The target is a DUF4440 domain-containing protein from Rhodobacterales.

Target sequence: MALSGIEKLNVWQKAFSTGDTSEVANMLDEDYVFESTEGNNETKSEVLGWVAEGGHSIGDFKIYHEDDNVICGRHSYKQEGEPEWQVMFFARFENNKCKFWKVHGGVKN

Starting nanobody, numbered sequentially along the chain: QVQLVESGGGLVQAGGSLRLSCAASGSIRTFGVMGWYRQAPGKQRDFLAVIVVFGFTDYADSVKGRFTISRDNAKNTAYLQMNSLKVEDTAVYYCAAKYASDPSEVYWGQGTQVTVSS

Computed backbone of the complex, before any changes:
């Protein structure tokens, strides 16, 4: 069964908070690319490396669009002792594997 | 031991540019946040910019639009591109970092001097 957009975000939230990357690694294609706000690209192994640290938190999910190939929406991002960010994201999927995830975040006012 | 080492400081004419680097050694863990601060003689240390591992940034109003923070997560390195430098930007510039899983422990570099002459 294909995961919904919210279920996909919950997979990320678990990995970000606990550092357990097993479920998110299964969701990512081997050629996965993450593009940060600054436009830098990171590979699957690079992303999983810093996700494994744990201690990140996302929440307040909203999906603006989803189909078999694309999700886009917003969520919050927090790290203790730091400002809270609002995040817009776009992600592309093929054959139930994530190929690409782009984020753009700004500090909540 | 985790150590942060700043580089790229020096003397520059007003209106000029400098790029600072902050490299971590002694750790293979990726910092959850890295940032830049500065301290002019006789002043308190001031926040300049912060970047989290996702690339989200925030800046002090005094440098917004002139300074750009970036990072390379694989190298555990942060950068500060400083443009349109002014004499009042003269200070010792410090890098700071912390892990998301241990937000109470902040690592500091030794600092690098930036001097802007008119």
């Amino acid at each position: 069964m294909a995961l919904s957009g919210i279920e996909k975000l919950n997979v990320w939230q678990k990995a970000f908070s606990t550092g357990d990357t097993s479920e998110v690694a299964n969701m990512l294609d081997e050629d996965y690319v993450f593009e940060s706000t600054e436009g830098n690209n990171e590979t699957k192994s690079e992303v999983l490396g810093w996700v494994a640290e744990g201690g990140h938190s996302i929440g307040d999910f909203k999906i603006y669009h989803e189909d078999d190939n694309v999700i886009c929406g917003r969520h919050s991002y927090k790290q203790e002792g730091e400002p809270e960010w609002q995040v817009m994201f776009f992600a592309r999927f093929e054959n139930n594997k994530c190929k690409f995830w782009k984020v753009h975040g700004g500090v909540k006012n | 031991q985790v150590q942060l080492v700043e580089s790229g400081g020096g003397l520059v004419q007003a209106g000029g540019s400098l790029r600072l680097s902050c490299a971590a050694s002694g750790s293979i863990r990726t910092f959850g946040v890295m940032g830049w601060y500065r301290q002019a003689p006789g002043k308190q240390r001031d926040f300049l910019a912060v970047i989290v591992v996702f690339g989200f940034t925030d800046y002090a109003d005094s440098v917004k639009g002139r300074f750009t923070i970036s990072r390379d997560n694989a190298k555990n390195t942060a950068y500060l591109q400083m443009n349109s430098l002014k004499v009042e930007d003269t200070a010792v510039y410090y890098c700071a970092a912390k892990y998301a899983s241990d937000p109470s422990e902040v690592y500091w570099g030794q600092g690098t001097q930036v001097t802007v002459s008119s």

All structures and outcomes here come from comparing computer predictions, and none is measured.

## Design 1: Ala100Gln

Binder Ala100, in CDR3, rests against target Gly55 and Gln79. In what direction, if any, would Ala100Gln move predicted binding?

Sharply downward. The binder can no longer be placed reliably, so its new contacts are unknown. Glutamine may need more room than this site offers.

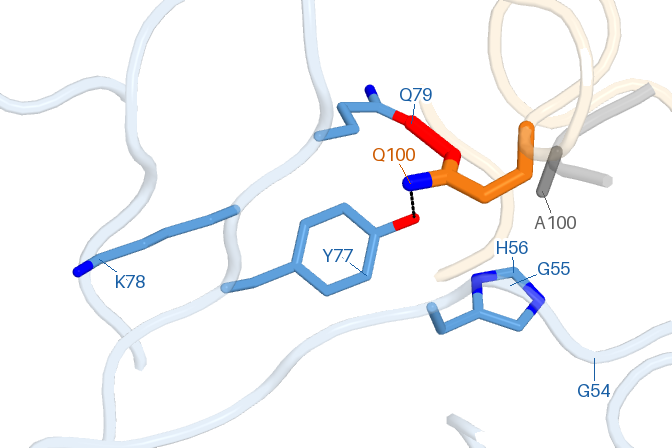
Ala100Gln, with the old side chain gray, the new one orange, and target residues including Gly55, His56 and Gln79 blue. Only one of the repeated predictions is pictured each time, with dashes for its possible hydrogen bonds; the discussion ignores those that don't recur across predictions.

## Design 2: Val33Ile

Binder Val33, in CDR1, touches target Glu82. Where does Val33Ile stand relative to the parent in predicted binding?

Behind it. No dependable pose emerges, leaving no contacts to explain the cost of one added carbon.

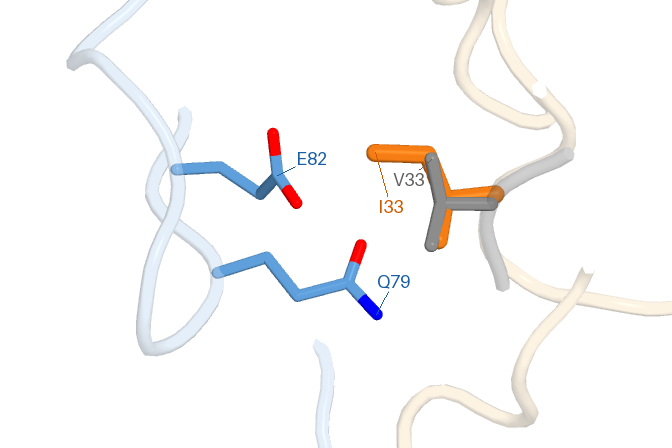
Val33Ile beside target Gln79 and Glu82.

## Design 3: Ala100Met

Does Ala100Met, replacing the alanine against target Gly55 and Gln79, tighten or loosen the modelled complex?

It loosens it greatly, and the binder's placement is uncertain. Since polar glutamine and nonpolar methionine both fare badly, size is the likelier problem.

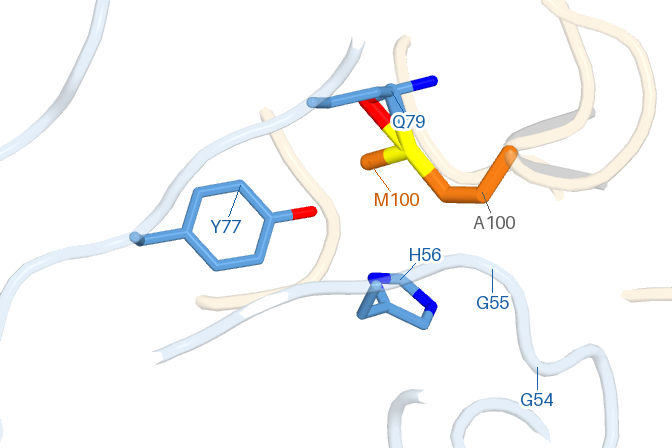
Ala100Met near target Gly55, His56 and Gln79.

## Design 4: Gly55Ser

The binder's own Gly55, in CDR2, only grazes target Ser36, Thr37 and Glu38. What does Gly55Ser do to predicted affinity?

It lowers it steeply, with no trustworthy pose to inspect. The loop may need a backbone shape that glycine adopts more easily than other residues.

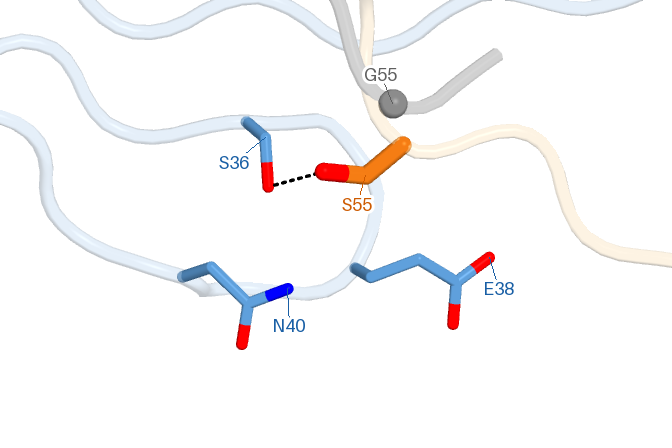
Gly55Ser near target Ser36, Glu38 and Asn40.

## Design 5: Asp58Arg

Binder Asp58, in CDR2, lies against target Val107. Will Asp58Arg let the binder engage the target more strongly?

Yes, more strongly in the prediction, and this design becomes the parent. Arg58 still touches Val107, reaches target Pro83 and forms a salt bridge with target Glu82. A long, positive side chain probably suits this acidic neighbourhood better than aspartate. Nearby, binder Val33 gains contact with target Gln79, while binder Lys98 stops packing against Glu82 but keeps its salt bridge.

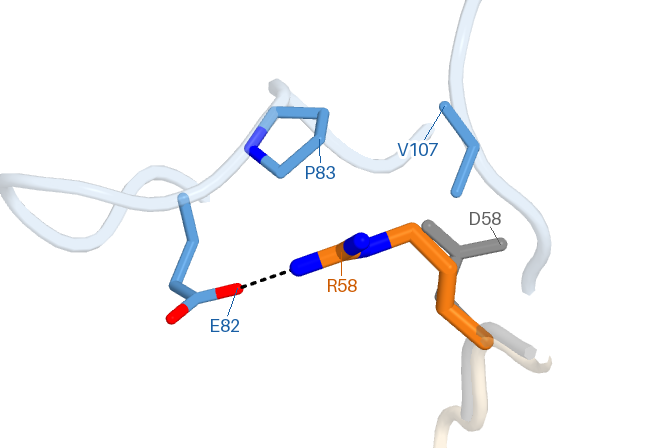
Asp58Arg with target Glu82, Pro83 and Val107.

## Design 6: Arg29Lys

Binder Arg29, in CDR1, forms a salt bridge with target Glu53. How would you characterise the effect of Arg29Lys?

Unfavourable: predicted binding suffers. Lysine touches Glu53 without forming the bridge, and binder Ser101 loses its hydrogen bond and packing with that glutamate. Positive charge alone seems insufficient without arginine's reach and forked tip.

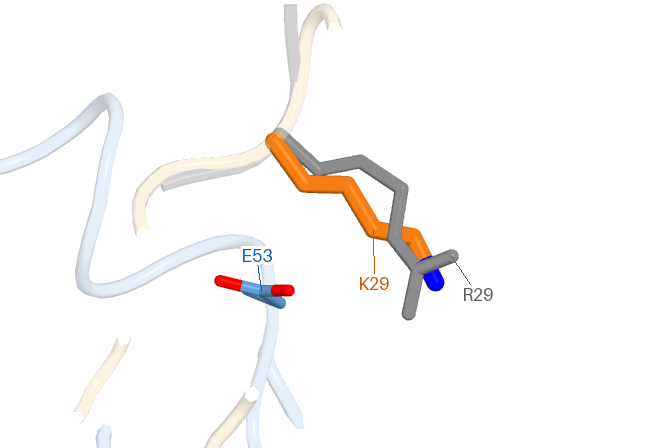
Arg29Lys beside target Glu53.

## Design 7: Val33Glu

Binder Val33 now touches target Gln79 and Glu82. Which way, if any, would Val33Glu move predicted binding?

It stays about level, and valine is retained. Glu33 puts a negative charge against Glu82, and binder Lys98 loses its salt bridge there. Both changes look costly, so the contacts do not explain the result.

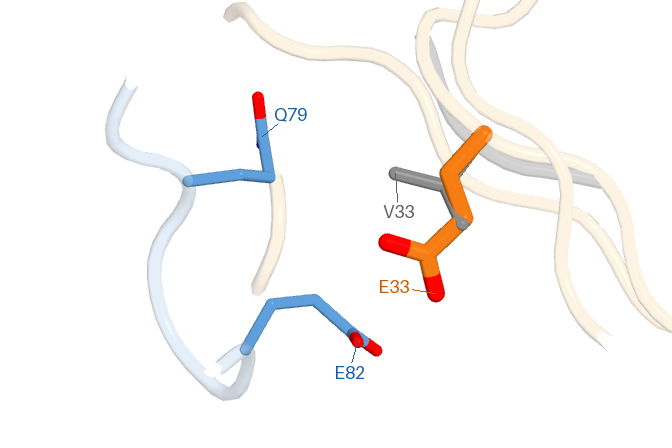
Val33Glu with target Gln79 and Glu82.

## Design 8: Tyr99Thr

Binder Tyr99, in CDR3, leans on target Glu53. Where does Tyr99Thr stand against the parent?

Behind it in computed binding. Threonine still touches Glu53, but its small, branched side chain may cover it less well than a broad ring.

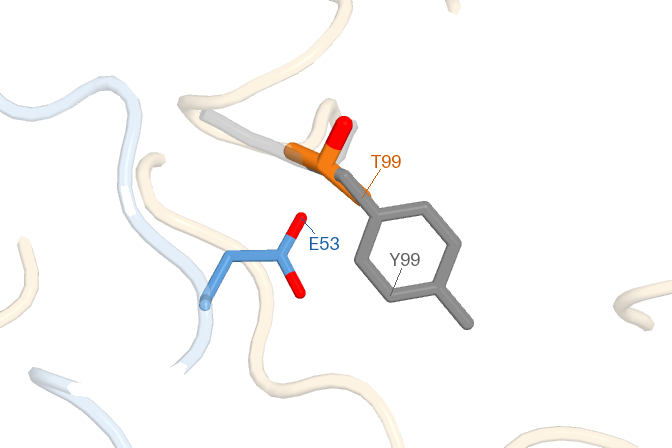
Tyr99Thr beside target Glu53.

## Design 9: Arg29Phe

Arg29Phe puts an aromatic ring in place of the arginine paired with target Glu53. Does it tighten or loosen the modelled complex?

It loosens it. Phe29 finds no consistent partner, and CDR1 rearranges its contacts: binder Phe31 meets target Gly49 and Glu53, while binder Val33 leaves target Gln79 and Glu82. As with lysine, the missing salt bridge is a likely cause.

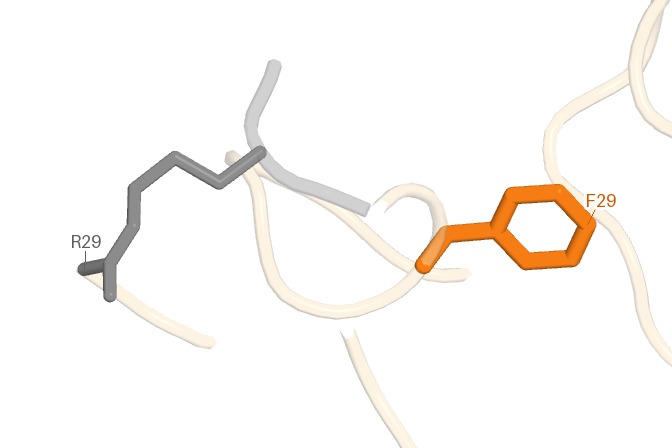
Arg29Phe, with the old binder overlaid on the new pose and no target residue near enough to draw.

## Design 10: Val53Ile

Binder Val53, in CDR2, sits against target Trp50. What does Val53Ile do to predicted affinity?

It leaves it essentially unchanged, so the parent stays. Isoleucine touches both Trp50 and target His56, suggesting room for an extra carbon but little reward for it.

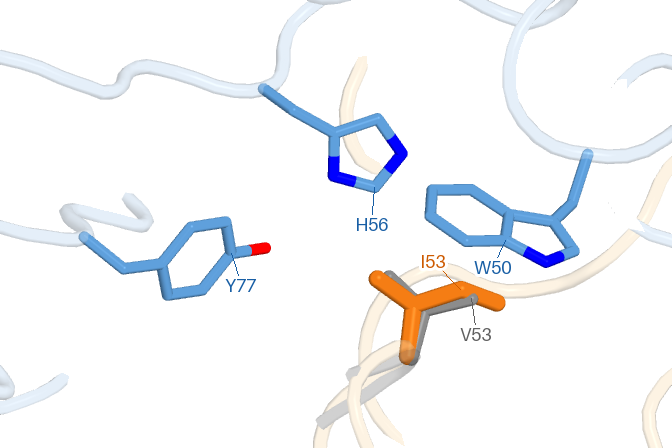
Val53Ile among target Trp50, His56 and Tyr77.

## Design 11: Val52Asn

Binder Val52, in CDR2, contacts target Tyr77 and Trp85. Will Val52Asn make the binder hold more strongly?

No, about as strongly in the model, and the substitution is set aside. Asn52 keeps Tyr77 but loses Trp85. A new backbone hydrogen bond between binder Phe54 and target Thr37 may compensate.

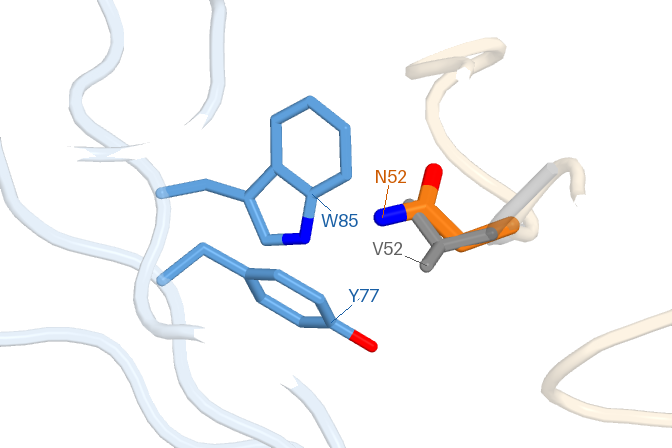
Val52Asn beside target Tyr77 and Trp85.

## Design 12: Val53Asp

Val53Asp introduces a charge where binder valine meets target Trp50. How would you describe its effect?

Very unfavourable: predicted binding falls heavily. The pose is unreliable, but a plausible reason is the cost of stripping water from a carboxylate to set it among aromatic rings.

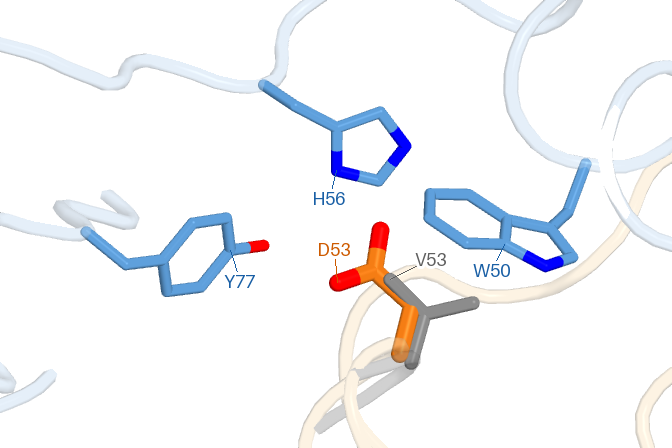
Val53Asp overlaid on the parent's pose, with target Trp50, His56 and Tyr77.

## Design 13: Phe54Leu

Binder Phe54, in CDR2, nestles among target Phe16, Trp50 and Tyr77. In what direction, if any, would Phe54Leu move predicted binding?

Sharply upward, and Leu54 joins Arg58 in the parent. Leucine keeps Trp50 and Tyr77 while trading Phe16 for target Phe34. A smaller, branched hydrophobic side chain probably fits this aromatic pocket better than another rigid ring.

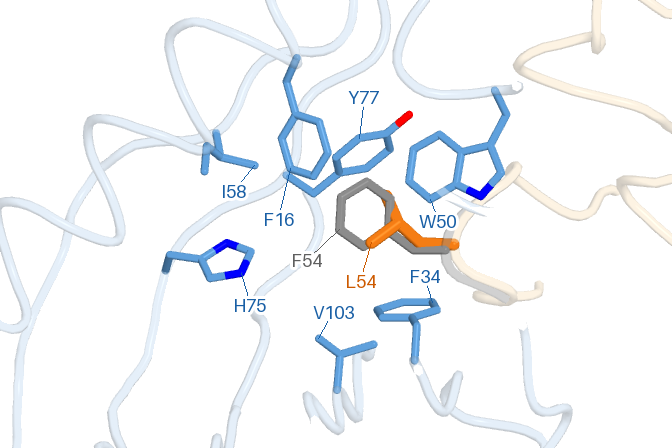
Phe54Leu among target residues including Phe16, Phe34, Trp50 and Tyr77.

## Design 14: Val52Asn with Leu54

In the new parent, binder Val52 still contacts target Tyr77 and Trp85. Where does Val52Asn stand this time?

Behind the parent in predicted binding. Asn52 only brushes target Tyr77, Gln79 and Trp85. Binder Leu54 gains backbone hydrogen bonding with target Thr37, but binder Arg58 loses its bridge to target Glu82, and binder Lys98 its bond to the backbone of target Glu80. Asparagine reduces packing in both parents, and whether that is tolerated seems to depend on its neighbours.

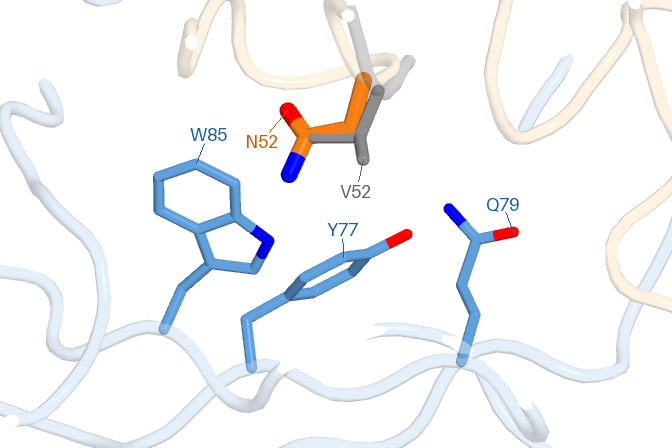
Val52Asn near target Tyr77, Gln79 and Trp85.

## Design 15: Tyr99Phe

Tyr99Phe removes the hydroxyl from the binder ring lying against target Glu53. Does it tighten or loosen the modelled complex?

Neither appreciably, and tyrosine stays. Phe99 preserves the Glu53 contact. Taken with the threonine result, this suggests that the ring matters more than the hydroxyl.

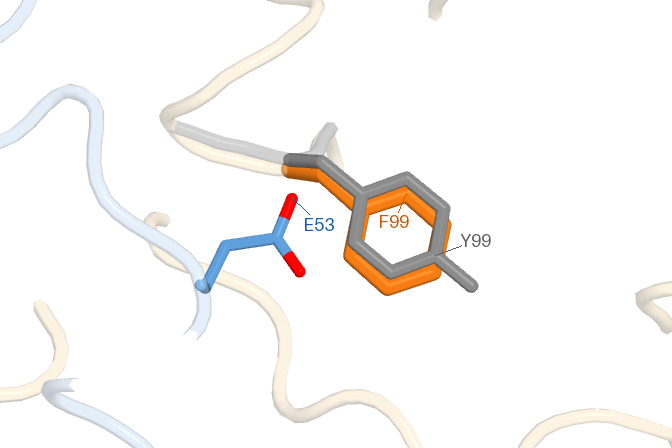
Tyr99Phe beside target Glu53.

## Design 16: Ser101Thr

Binder Ser101, in CDR3, touches target Glu53 and hydrogen-bonds to it. What does Ser101Thr do to predicted affinity?

It lowers it. Threonine loses the bond and merely skims target Glu53, Gly54 and Gly55, while binder Tyr99 also slips off Glu53. The added methyl group may keep the hydroxyl from lining up.

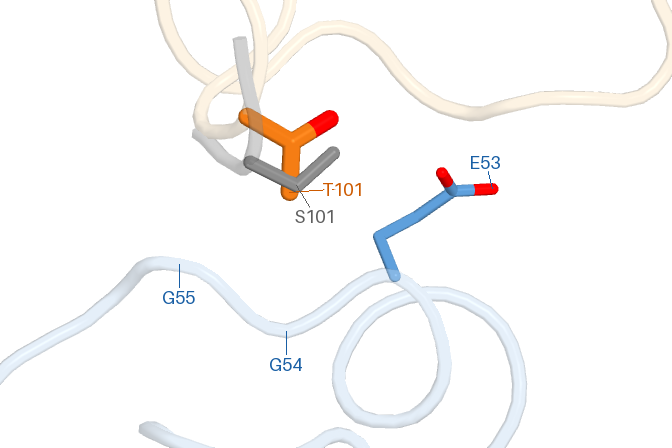
Ser101Thr near target Glu53, Gly54 and Gly55.

## Design 17: Val53Phe

Will Val53Phe, enlarging the binder side chain against target Trp50, let the binder engage more strongly?

No, far less strongly in the prediction. Phe53 reaches target Phe16, His56 and Tyr77 as well as Trp50, so lost contacts are not the explanation. The ring may crowd the pocket it shares with binder Leu54.

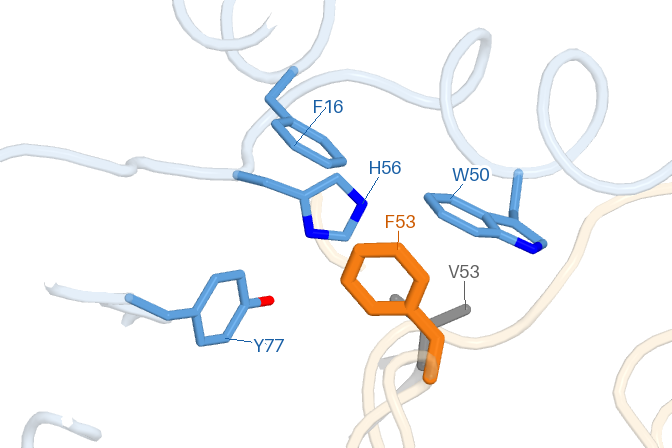
Val53Phe among target Phe16, Trp50, His56 and Tyr77.

## Design 18: Phe56Met

Binder Phe56, in CDR2, lies across target Thr37, Tyr77, Trp85, Val87, Val103 and Gly105. How would you characterise the effect of Phe56Met?

Favourable: predicted binding improves, and the substitution is kept. Methionine covers much the same surface, exchanging Val103 for target Gly106. Backbone hydrogen bonds also appear between binder Leu54 and target Thr37, and between binder Arg71 and target Glu38. The flexible side chain may let the loop settle closer to the target.

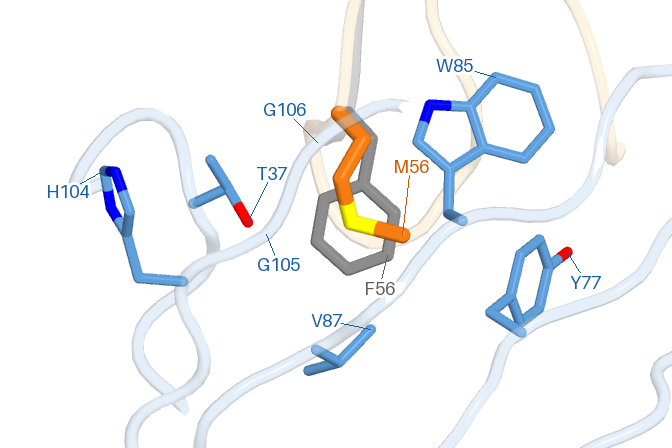
Phe56Met with target residues including Thr37, Tyr77, Trp85, Val87 and Gly106.

## What the target wants

The best design is Phe54Leu + Phe56Met + Asp58Arg. It has a confidently modelled interface and is predicted to bind far better than the starting nanobody.

Final sequence: QVQLVESGGGLVQAGGSLRLSCAASGSIRTFGVMGWYRQAPGKQRDFLAVIVVLGMTRYADSVKGRFTISRDNAKNTAYLQMNSLKVEDTAVYYCAAKYASDPSEVYWGQGTQVTVSS

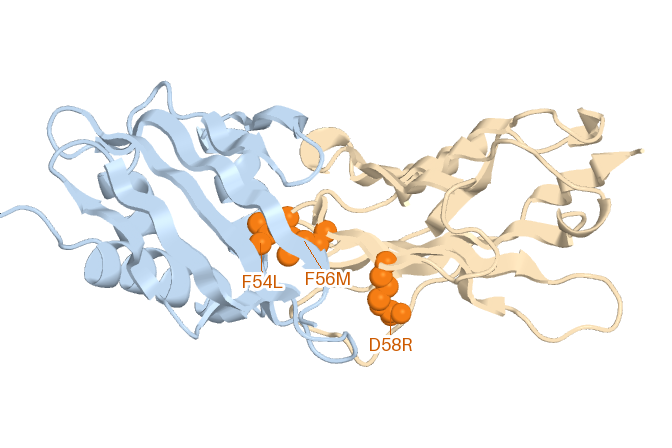
The final complex, with the target pale blue, the binder pale orange, and Phe54Leu + Phe56Met + Asp58Arg as orange spheres.

The predictions favour an interface centred on binder CDR2, with moderately sized hydrophobic side chains against target Phe34, Trp50, Tyr77 and Trp85. Leucine at binder position 54 and methionine at 56 both outperform phenylalanine. Position 53 accepts valine or isoleucine, and valine is safer than asparagine at 52.

Around this core, they favour arginines paired with the target's glutamates: binder Arg58 with Glu82, and binder Arg29 with Glu53. Target Glu53 also appears best served by an aromatic ring at binder position 99 and serine at 101.

The largest predicted losses come from aspartate or phenylalanine at binder position 53, longer side chains in place of Ala100, and serine in place of the binder's Gly55. Even the conservative substitutions Arg29Lys, Val33Ile and Ser101Thr are disfavoured, so chemical similarity alone is a poor guide to fit on this surface.